The target is the SoxS protein from Paracoccus, or possibly one domain of it, and the binder is a nanobody.

Target sequence: MLALAVSAVPVGSAARAPADGIAPRGLALVMVDRAGCSFCDAWRREILPGYGAHAIGRALPLAVVPIDGPWPDGLVLDRAPQITPSFLILRDRVEIARLEGYPGARHFWAALDDLILAARPRGTG

Starting nanobody: EVQLVESGGGLVQPGGSLRLSCAASGRTFSTLSMAWFRQAPGQEREFVAGISRDGLLKLYADSVRGRFTNSRDNSKNTLYLQMNSLRAEDTAVYYCAATESRGLYVSISPSGYDYWGQGTLVTVSS

Modelled complex:
């Protein structure tokens, strides 16, 4: 039990256990939600069931954070989220892209694909 | 302080086309994420189209997808909205909106944008 839980976490990313579900290094997607949010419910119906099976979803491990907090420590955000749902792409806990609002299932994956492509370090390591 | 001025509105028949422009001044245009919103009488402002500061992320409301094209020309500090196949329900005041962003950013909410133009009226008469 212990060995399985520990062995599932890469050594480099296990320097500090992510109590909030966000790895200290690498890419992540934060979905910011609120109770009673109909667009958040639409995203949960249309995207969430297939998120882990989608190639983009595998590249962007998902965490869900309530807009009113508590917010995970150590995040560097561009600005406080204004609406729900909002989608923050983080690299090493630093926000590199954001989509505020859910544009529907057709546009959601395409928008994330464009954001990942634009955020790739070309020639910058 | 960012100043935004829309132009290009007018009267057009259904099925017609218009191109709206939004000239920006006061700050470096390339740091602005921008969007078009519209407001019909008696309604709240609704998202039409958004574009990130580098132009790589473009987003459209379902009601305009395939008919409207959002684009930007950073050398002219100008945002454009090409509107084709116009319908009576597109009649509204169209607003240009902007906010500075460090990364790629688009919001479908008016609250995501700090700077607003005065609007330009588009009337599609049946």
């Amino acid at each position: 039990m212990l060995a399985l839980a520990v062995s599932a976490v890469p050594v480099g990313s296990a320097a500090r256990a992510p109590a909030d579900g966000i790895a200290p290094r690498g890419l992540a997607l934060v979905m910011v939600d609120r109770a009673g949010c109909s667009f958040c419910d639409a995203w949960r119906r249309e995207i969430l069931p297939g998120y882990g099976a989608h190639a983009i979803g595998r590249a962007l491990p998902l965490a869900v954070v309530p807009i009113d907090g508590p917010w995970p420590d150590g995040l560097v955000l561009d600005r406080a989220p204004q609406i729900t749902p909002s989608f923050l792409i983080l690299r090493d806990r630093v926000e590199i892209a954001r989509l505020e609002g859910y544009p529907g299932a057709r546009h959601f994956w395409a928008a994330l694909d464009d954001l990942i492509l634009a955020a790739r370090p070309r020639g910058t390591g | 302080e960012v100043q935004l001025v829309e132009s290009g509105g007018g009267l057009v028949q259904p099925g017609g086309s218009l191109r709206l422009s939004c000239a920006a001044s006061g700050r470096t245009f390339s740091t602005l994420s921008m969007a078009w919103f519209r407001q019909a009488p008696g309604q709240e402002r609704e998202f039409v189209a958004g574009i990130s500061r580098d132009g790589l992320l473009k987003l459209y409301a379902d009601s305009v997808r395939g008919r409207f094209t959002n684009s930007r020309d950073n050398s002219k500090n100008t945002l454009y909205l090409q509107m084709n196949s116009l319908r009576a329900e597109d009649t509204a005041v169209y607003y240009c909106a902007a906010t500075e962003s460090r990364g790629l950013y688009v919001s479908i909410s008016p609250s995501g944008y700090d700077y607003w133009g005065q609007g330009t009226l588009v009337t599609v008469s049946s």

The site includes a strand (target Ile96 to Glu100), a helical face (Ala111 to Ala119) and loops bearing Asp78, Arg79, Ile83, Pro103 and His107. At the start, the nanobody's CDR3 loop pairs with the strand through backbone hydrogen bonds, while CDR2 rests on the helix. Numbering runs sequentially along each chain, without an antibody scheme.

All structures and binding effects here are computed, not measured. Each step makes swaps in the template, the best design so far.

## Step 1: Position 109

Q: What happens when binder Ser109, in CDR3, changes to Gly?

A: Computed binding stays about level. Serine packs against target Ile83, which glycine only grazes, and binder Leu56 loses its packing on target Ala118. These losses appear to cost little, and the template stands.

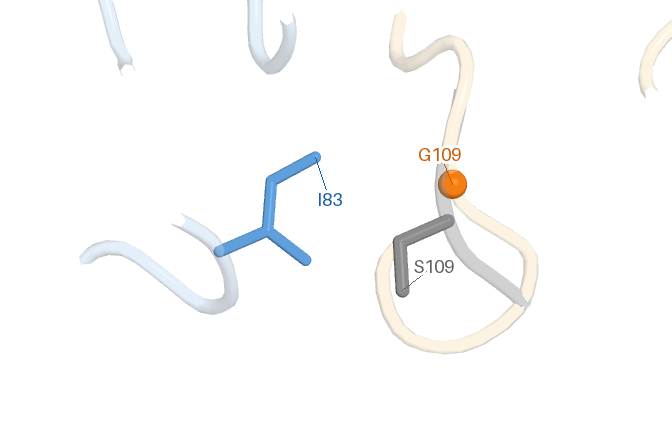
Ser109 to Gly beside target Ile83, with the old side chain gray, the new orange and target residues blue. Only one of the repeated predictions is pictured each time, with dashes for its possible hydrogen bonds; the discussion ignores those that don't recur across predictions.

## Step 2: Positions 57, 105 and 108

Q: How does the binder fare with Leu57 to Phe in CDR2, plus Tyr105 to Asp and Ile108 to Thr in CDR3?

A: Computed binding goes down sharply, and no reliable pose emerges. In the template, Leu57 packs on target Leu115, Ile108 lies against target Gly101, and Tyr105 hydrogen-bonds to target Glu100. Aspartate might repel that glutamate, though no swap is isolated.

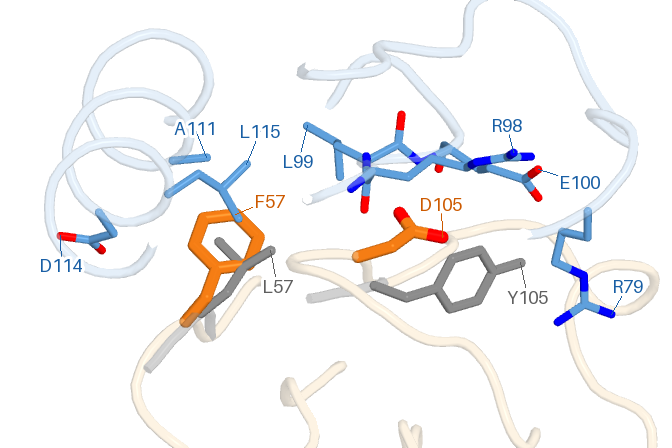
Leu57 to Phe and Tyr105 to Asp, overlaid on the earlier pose, near target Arg98, Glu100 and Leu115.

## Step 3: Position 106

Q: What about binder Val106 to Thr, in CDR3?

A: The swap is computed to be unfavorable. Both residues make backbone hydrogen bonds with target Arg98 and Glu100. Threonine has valine's shape but trades a methyl for a hydroxyl, suggesting that this spot prefers a nonpolar side chain.

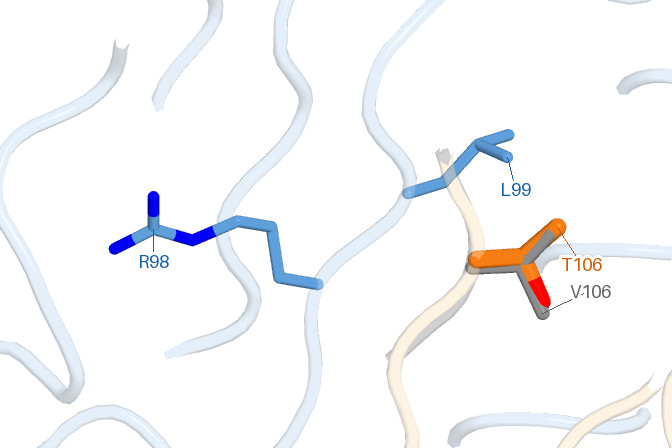
Val106 to Thr beside target Arg98 and Leu99.

## Step 4: Position 56

Q: Does binder Leu56 to Ile, in CDR2, make a difference?

A: It is predicted to strengthen binding. Both isomers pack on target Ala118, so the contacts leave the gain unexplained. Ile56 enters the template.

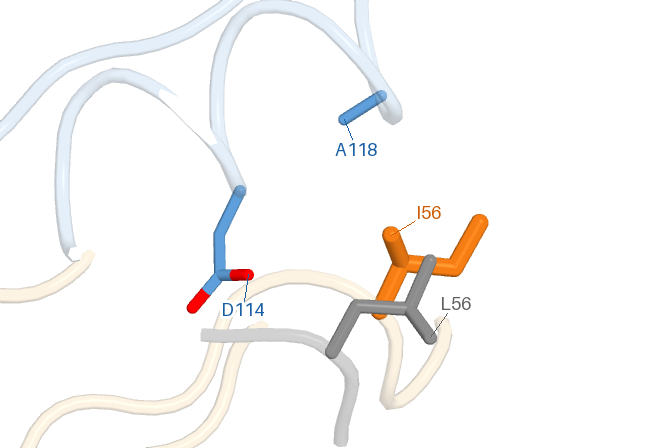
Leu56 to Ile near target Asp114 and Ala118.

## Step 5: Position 106

Q: What follows from binder Val106 to Pro?

A: Computed binding drops steeply, with no dependable placement. Valine's backbone pairs with target Arg98 and Glu100. Proline has no amide hydrogen to donate and restricts the backbone, so it probably disrupts that pairing.

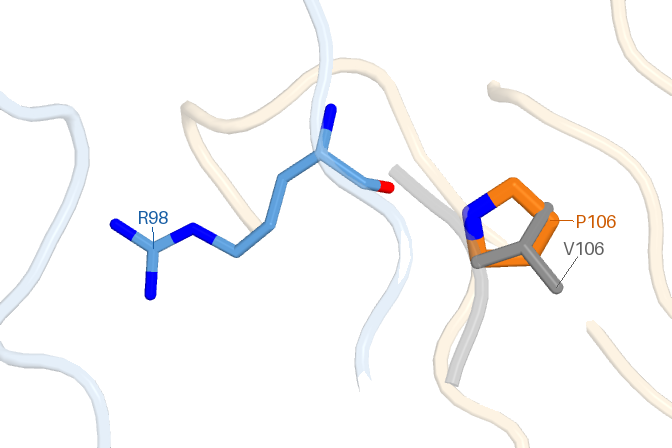
Val106 to Pro, overlaid on the earlier pose, beside target Arg98.

## Step 6: Positions 101 and 106

Q: What do binder Ser101 to Thr and Val106 to Ile, both in CDR3, do together?

A: Computed binding goes up. Thr101, like serine, only brushes target Asp78 and Arg79. Ile106 keeps the backbone pairing and adds packing on target Leu99. That hydrophobic contact is a plausible cause, although the swaps are not tested separately. Both join the template.

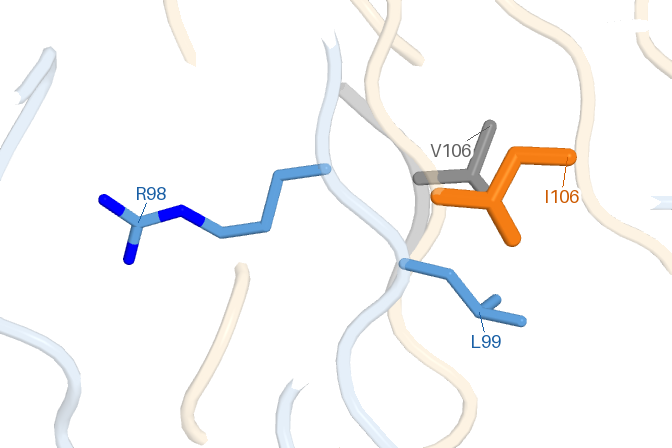
Val106 to Ile beside target Arg98 and Leu99.

## Step 7: Positions 56, 57 and 105

Q: What comes of binder Ile56 to Met, Leu57 to Thr and Tyr105 to His?

A: The combination is predicted to strengthen binding greatly. Met56 largely gives up isoleucine's packing on target Ala118. Thr57 retains packing on target Asp114 and Leu115 and adds a hydrogen bond to the Asp114 backbone. His105 loses tyrosine's packing on target Arg98 and Glu100 but keeps the hydrogen bond to Glu100.

Elsewhere, binder Leu104 reaches target Ala119, binder Ser107 hydrogen-bonds to target Glu100, and binder Ser111 packs on target Ile83. Smaller side chains may let the loops settle closer, but the credit belongs to the set. All three swaps carry forward.

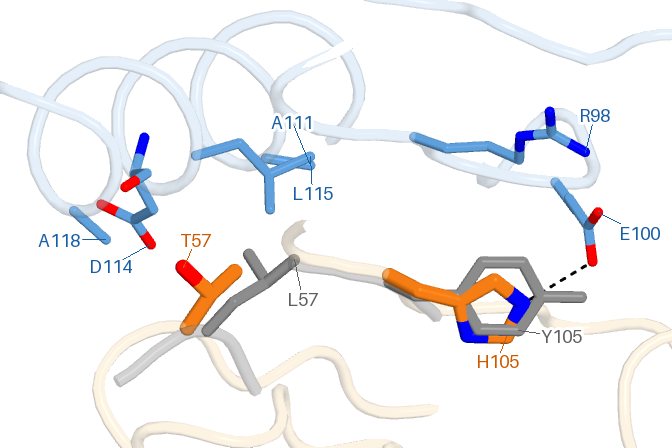
Leu57 to Thr and Tyr105 to His near target Arg98, Glu100, Asp114 and Leu115.

## Step 8: Positions 57, 105 and 107

Q: How do binder Thr57 to Leu, His105 to Arg and Ser107 to Thr play out?

A: They are computed to be highly unfavorable, leaving the pose uncertain. Leucine cannot supply Thr57's side-chain hydrogen bonding at target Asp114. Binder His105 and Ser107 both bond to target Glu100, and their bulkier replacements may fit poorly there.

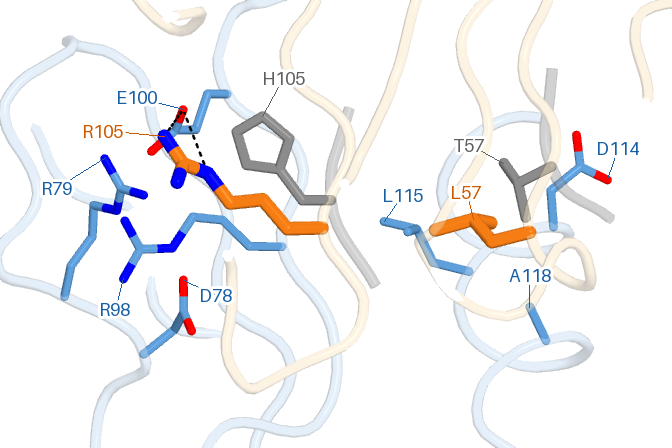
Thr57 to Leu and His105 to Arg near target Arg98, Glu100, Asp114 and Leu115.

## Step 9: Positions 59 and 106

Q: What if binder Leu59, in CDR2, goes to Val and Ile106 to Ser?

A: Computed binding falls a long way, without a trustworthy pose. Leu59 packs on target Pro103, and Ile106 on target Leu99. Both swaps remove hydrophobic surface. A cost from polar serine would agree with step 3, but valine may contribute.

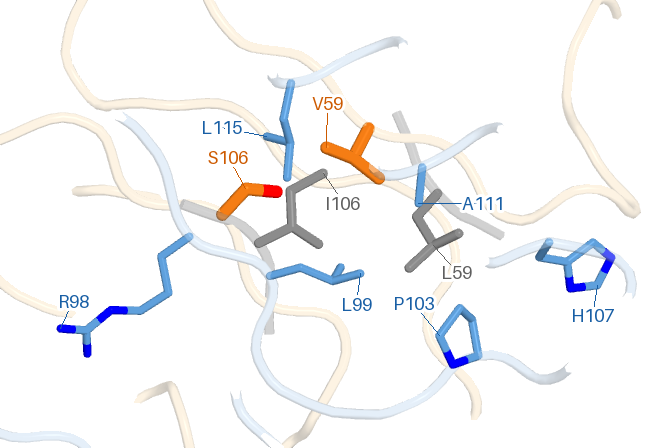
Ile106 to Ser and Leu59 to Val near target Leu99 and Pro103.

## Step 10: Positions 54 and 107

Q: What is the effect of binder Asp54 to Glu, in CDR2, with Ser107 to Asn?

A: The pair is predicted to weaken binding markedly, and no convincing complex forms. Asp54 scarcely meets target Ala118, whereas Ser107 both packs on and hydrogen-bonds to target Glu100. Crowding by asparagine is therefore the likelier explanation, though unproven.

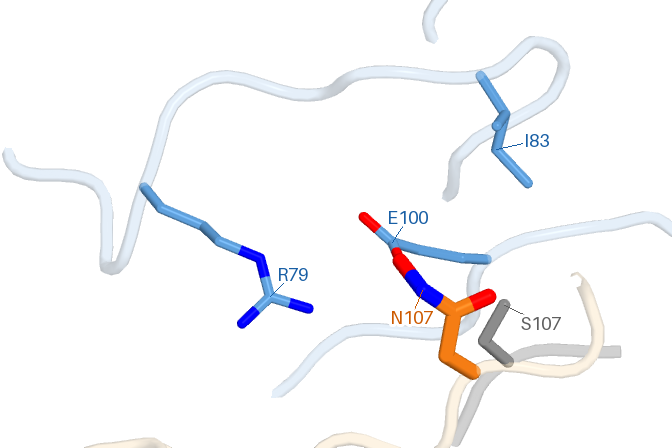
Ser107 to Asn near target Arg79, Ile83 and Glu100.

## Step 11: Positions 58, 59 and 103

Q: Where do binder Lys58 to Trp, Leu59 to Pro and Gly103 to Glu lead?

A: Computed binding goes far down, with no settled pose. Lys58 only skims target Asp114, and Leu59 packs on target Pro103. Gly103 lies close to target Asp78 and Ile96, where glutamate could bring crowding and charge repulsion. Proline might also distort CDR2.

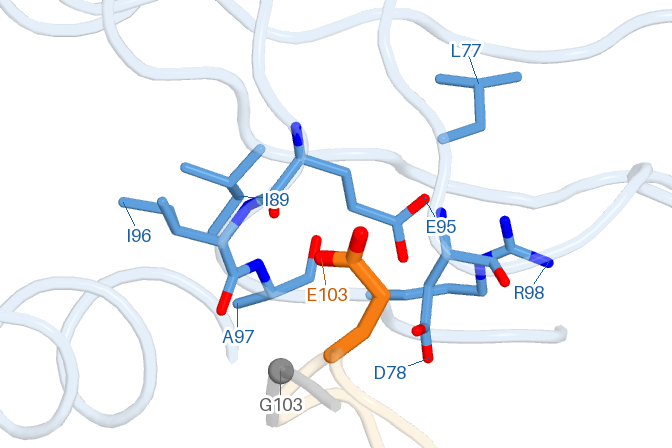
Gly103 to Glu, overlaid on the earlier pose, near target Asp78, Ile96 and Arg98.

## Step 12: Positions 59 and 101

Q: How about binder Leu59 to Phe with Thr101 to Ile?

A: Computed binding is essentially unchanged. Phe59 extends the packing from target Pro103 to His107 and Ala111, and Ile101 now packs on target Asp78. Binder His105 gains packing too. However, binder Thr57 loses its bond to target Asp114, and the backbone bond to target Asp78 shifts from binder Arg102 to Gly103. Gains and losses seem to cancel, and the template stays.

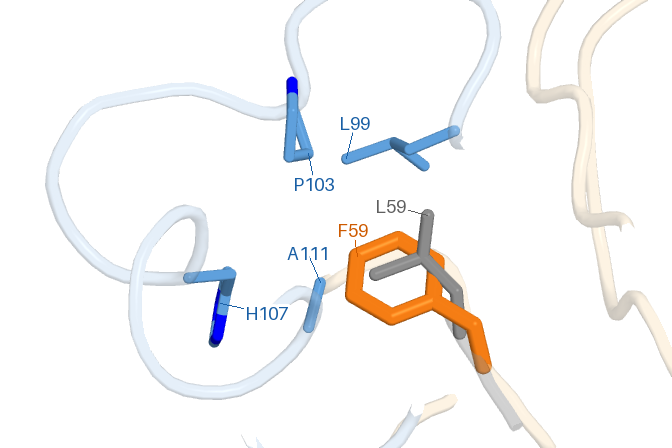
Leu59 to Phe near target Pro103, His107 and Ala111.

## Step 13: Position 107

Q: What does binder Ser107 to Arg do by itself?

A: It is computed to be strongly unfavorable and yields no reliable pose. Serine sits against target Glu100 and hydrogen-bonds to it. Arginine offers an opposite charge but probably lacks room, consistent with the larger residues here in steps 8 and 10.

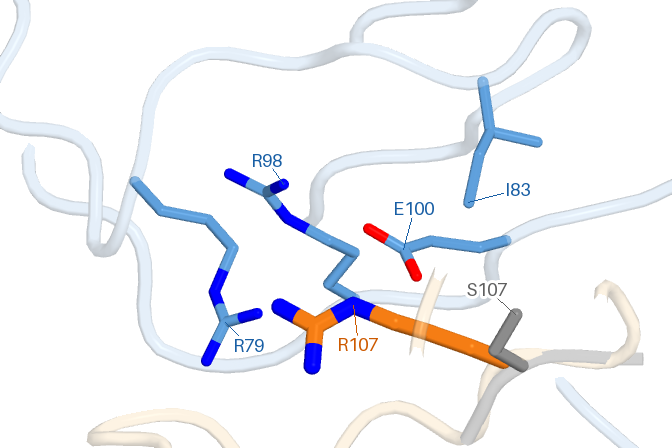
Ser107 to Arg, overlaid on the earlier pose, near target Arg79, Ile83 and Glu100.

## Step 14: Position 105

Q: And binder His105 to Phe?

A: Computed binding goes down. Phenylalanine packs on target Arg98 and Glu100 but cannot make histidine's hydrogen bond to the glutamate, and binder Ser111 loses its packing on target Ile83. That hydrogen bond, which tyrosine also makes, seems worth more than ring packing alone.

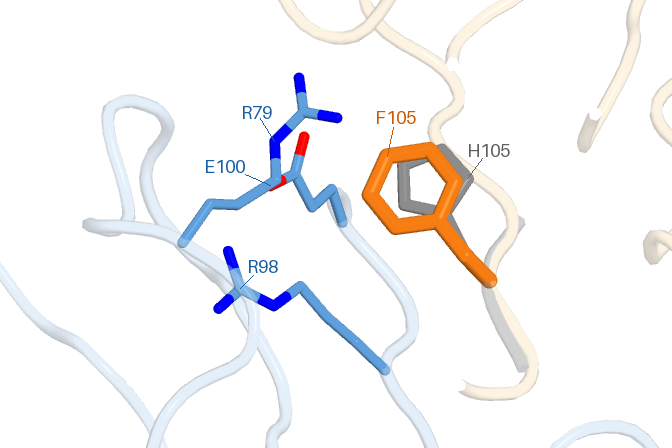
His105 to Phe near target Arg79, Arg98 and Glu100.

## Step 15: Positions 108, 109 and 112

Q: What results from binder Ile108 to Asp, Ser109 to Ile and Gly112 to Gln, all in CDR3?

A: They are predicted to weaken binding severely, leaving no credible pose. Ile108 pairs with the backbone of target Glu100 and packs on Gly101 and Tyr102, where a buried charge could be costly. The other swaps add bulk near target Ile83, so the cause remains open.

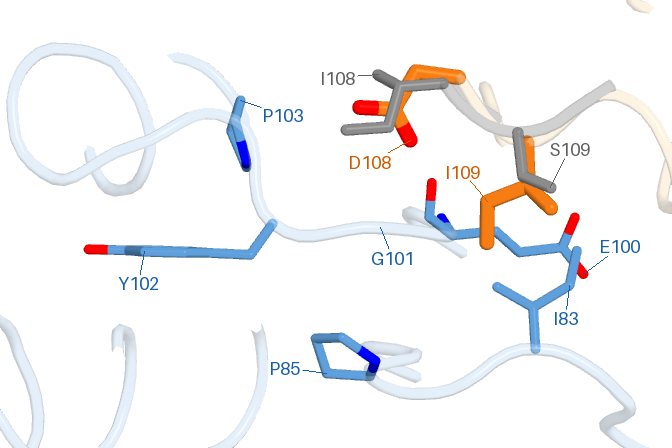
Ile108 to Asp and Ser109 to Ile, overlaid on the earlier pose, near target Ile83, Glu100 and Tyr102.

## Step 16: Positions 57, 59 and 99

Q: How does the binder respond to Thr57 to Phe, Leu59 to Trp and, in CDR3, Thr99 to Ile?

A: Computed binding goes down heavily. Phe57 still packs on target Asp114 and Leu115, and Ile99 packs on target Arg79, but both lose threonine's hydrogen bond. Trp59 leaves target Pro103 for His107, Ala110 and Ala111. Binder His105 also loses its bond to target Glu100, and binder Arg65 its packing on target His107. The new packing apparently cannot repay these losses.

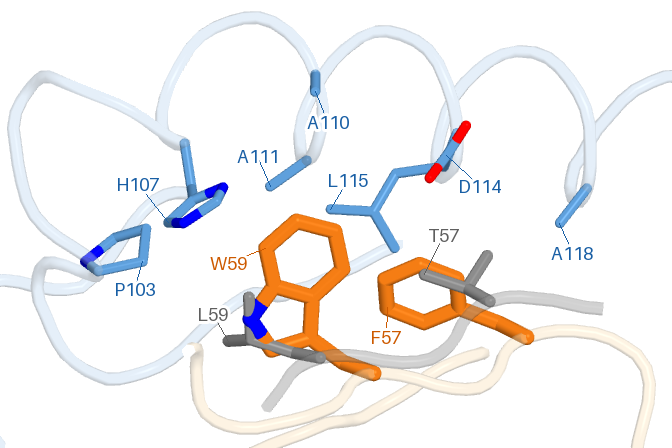
Thr57 to Phe and Leu59 to Trp near target Pro103, His107, Asp114 and Leu115.

## What this target wants

The best design is the template from step 7, carrying Leu56 to Met, Leu57 to Thr, Ser101 to Thr, Tyr105 to His and Val106 to Ile. It is predicted to bind far better than the start, with a confidently modelled interface.

Final nanobody: EVQLVESGGGLVQPGGSLRLSCAASGRTFSTLSMAWFRQAPGQEREFVAGISRDGMTKLYADSVRGRFTNSRDNSKNTLYLQMNSLRAEDTAVYYCAATETRGLHISISPSGYDYWGQGTLVTVSS

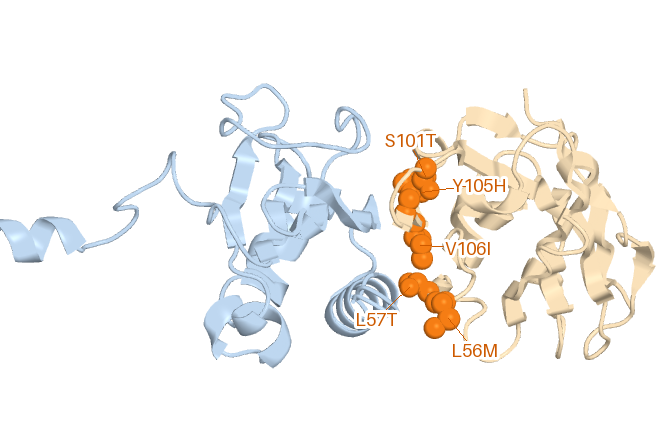
The final complex, with the target pale blue, the binder pale orange and side chains that differ from the start as orange spheres.

The predictions favor a CDR3 that pairs with the target strand through the backbones of binder Leu104, Ile106 and Ile108. Their hydrophobic side chains cover target Ala97, Leu99, Tyr102 and the helix. Between them, binder His105 and a small Ser107 hydrogen-bond to target Glu100.

Around this core, the favored design uses Thr57 for packing and hydrogen bonding at target Asp114, and Leu59 against target Pro103. Binder Thr99 bonds to target Arg79, and binder Arg102 forms a salt bridge with target Asp78. From the binder's framework, Asp62 pairs with target Arg106 and Arg65 bonds to target His107. Most of these supporting positions are never varied alone.

The predictions disfavor proline or polar side chains at binder 106, bulk at binder 107, and trading hydrogen bonds for nonpolar packing. Acidic residues at binder 103, 105 and 108 also look risky, though that evidence comes only from combined swaps.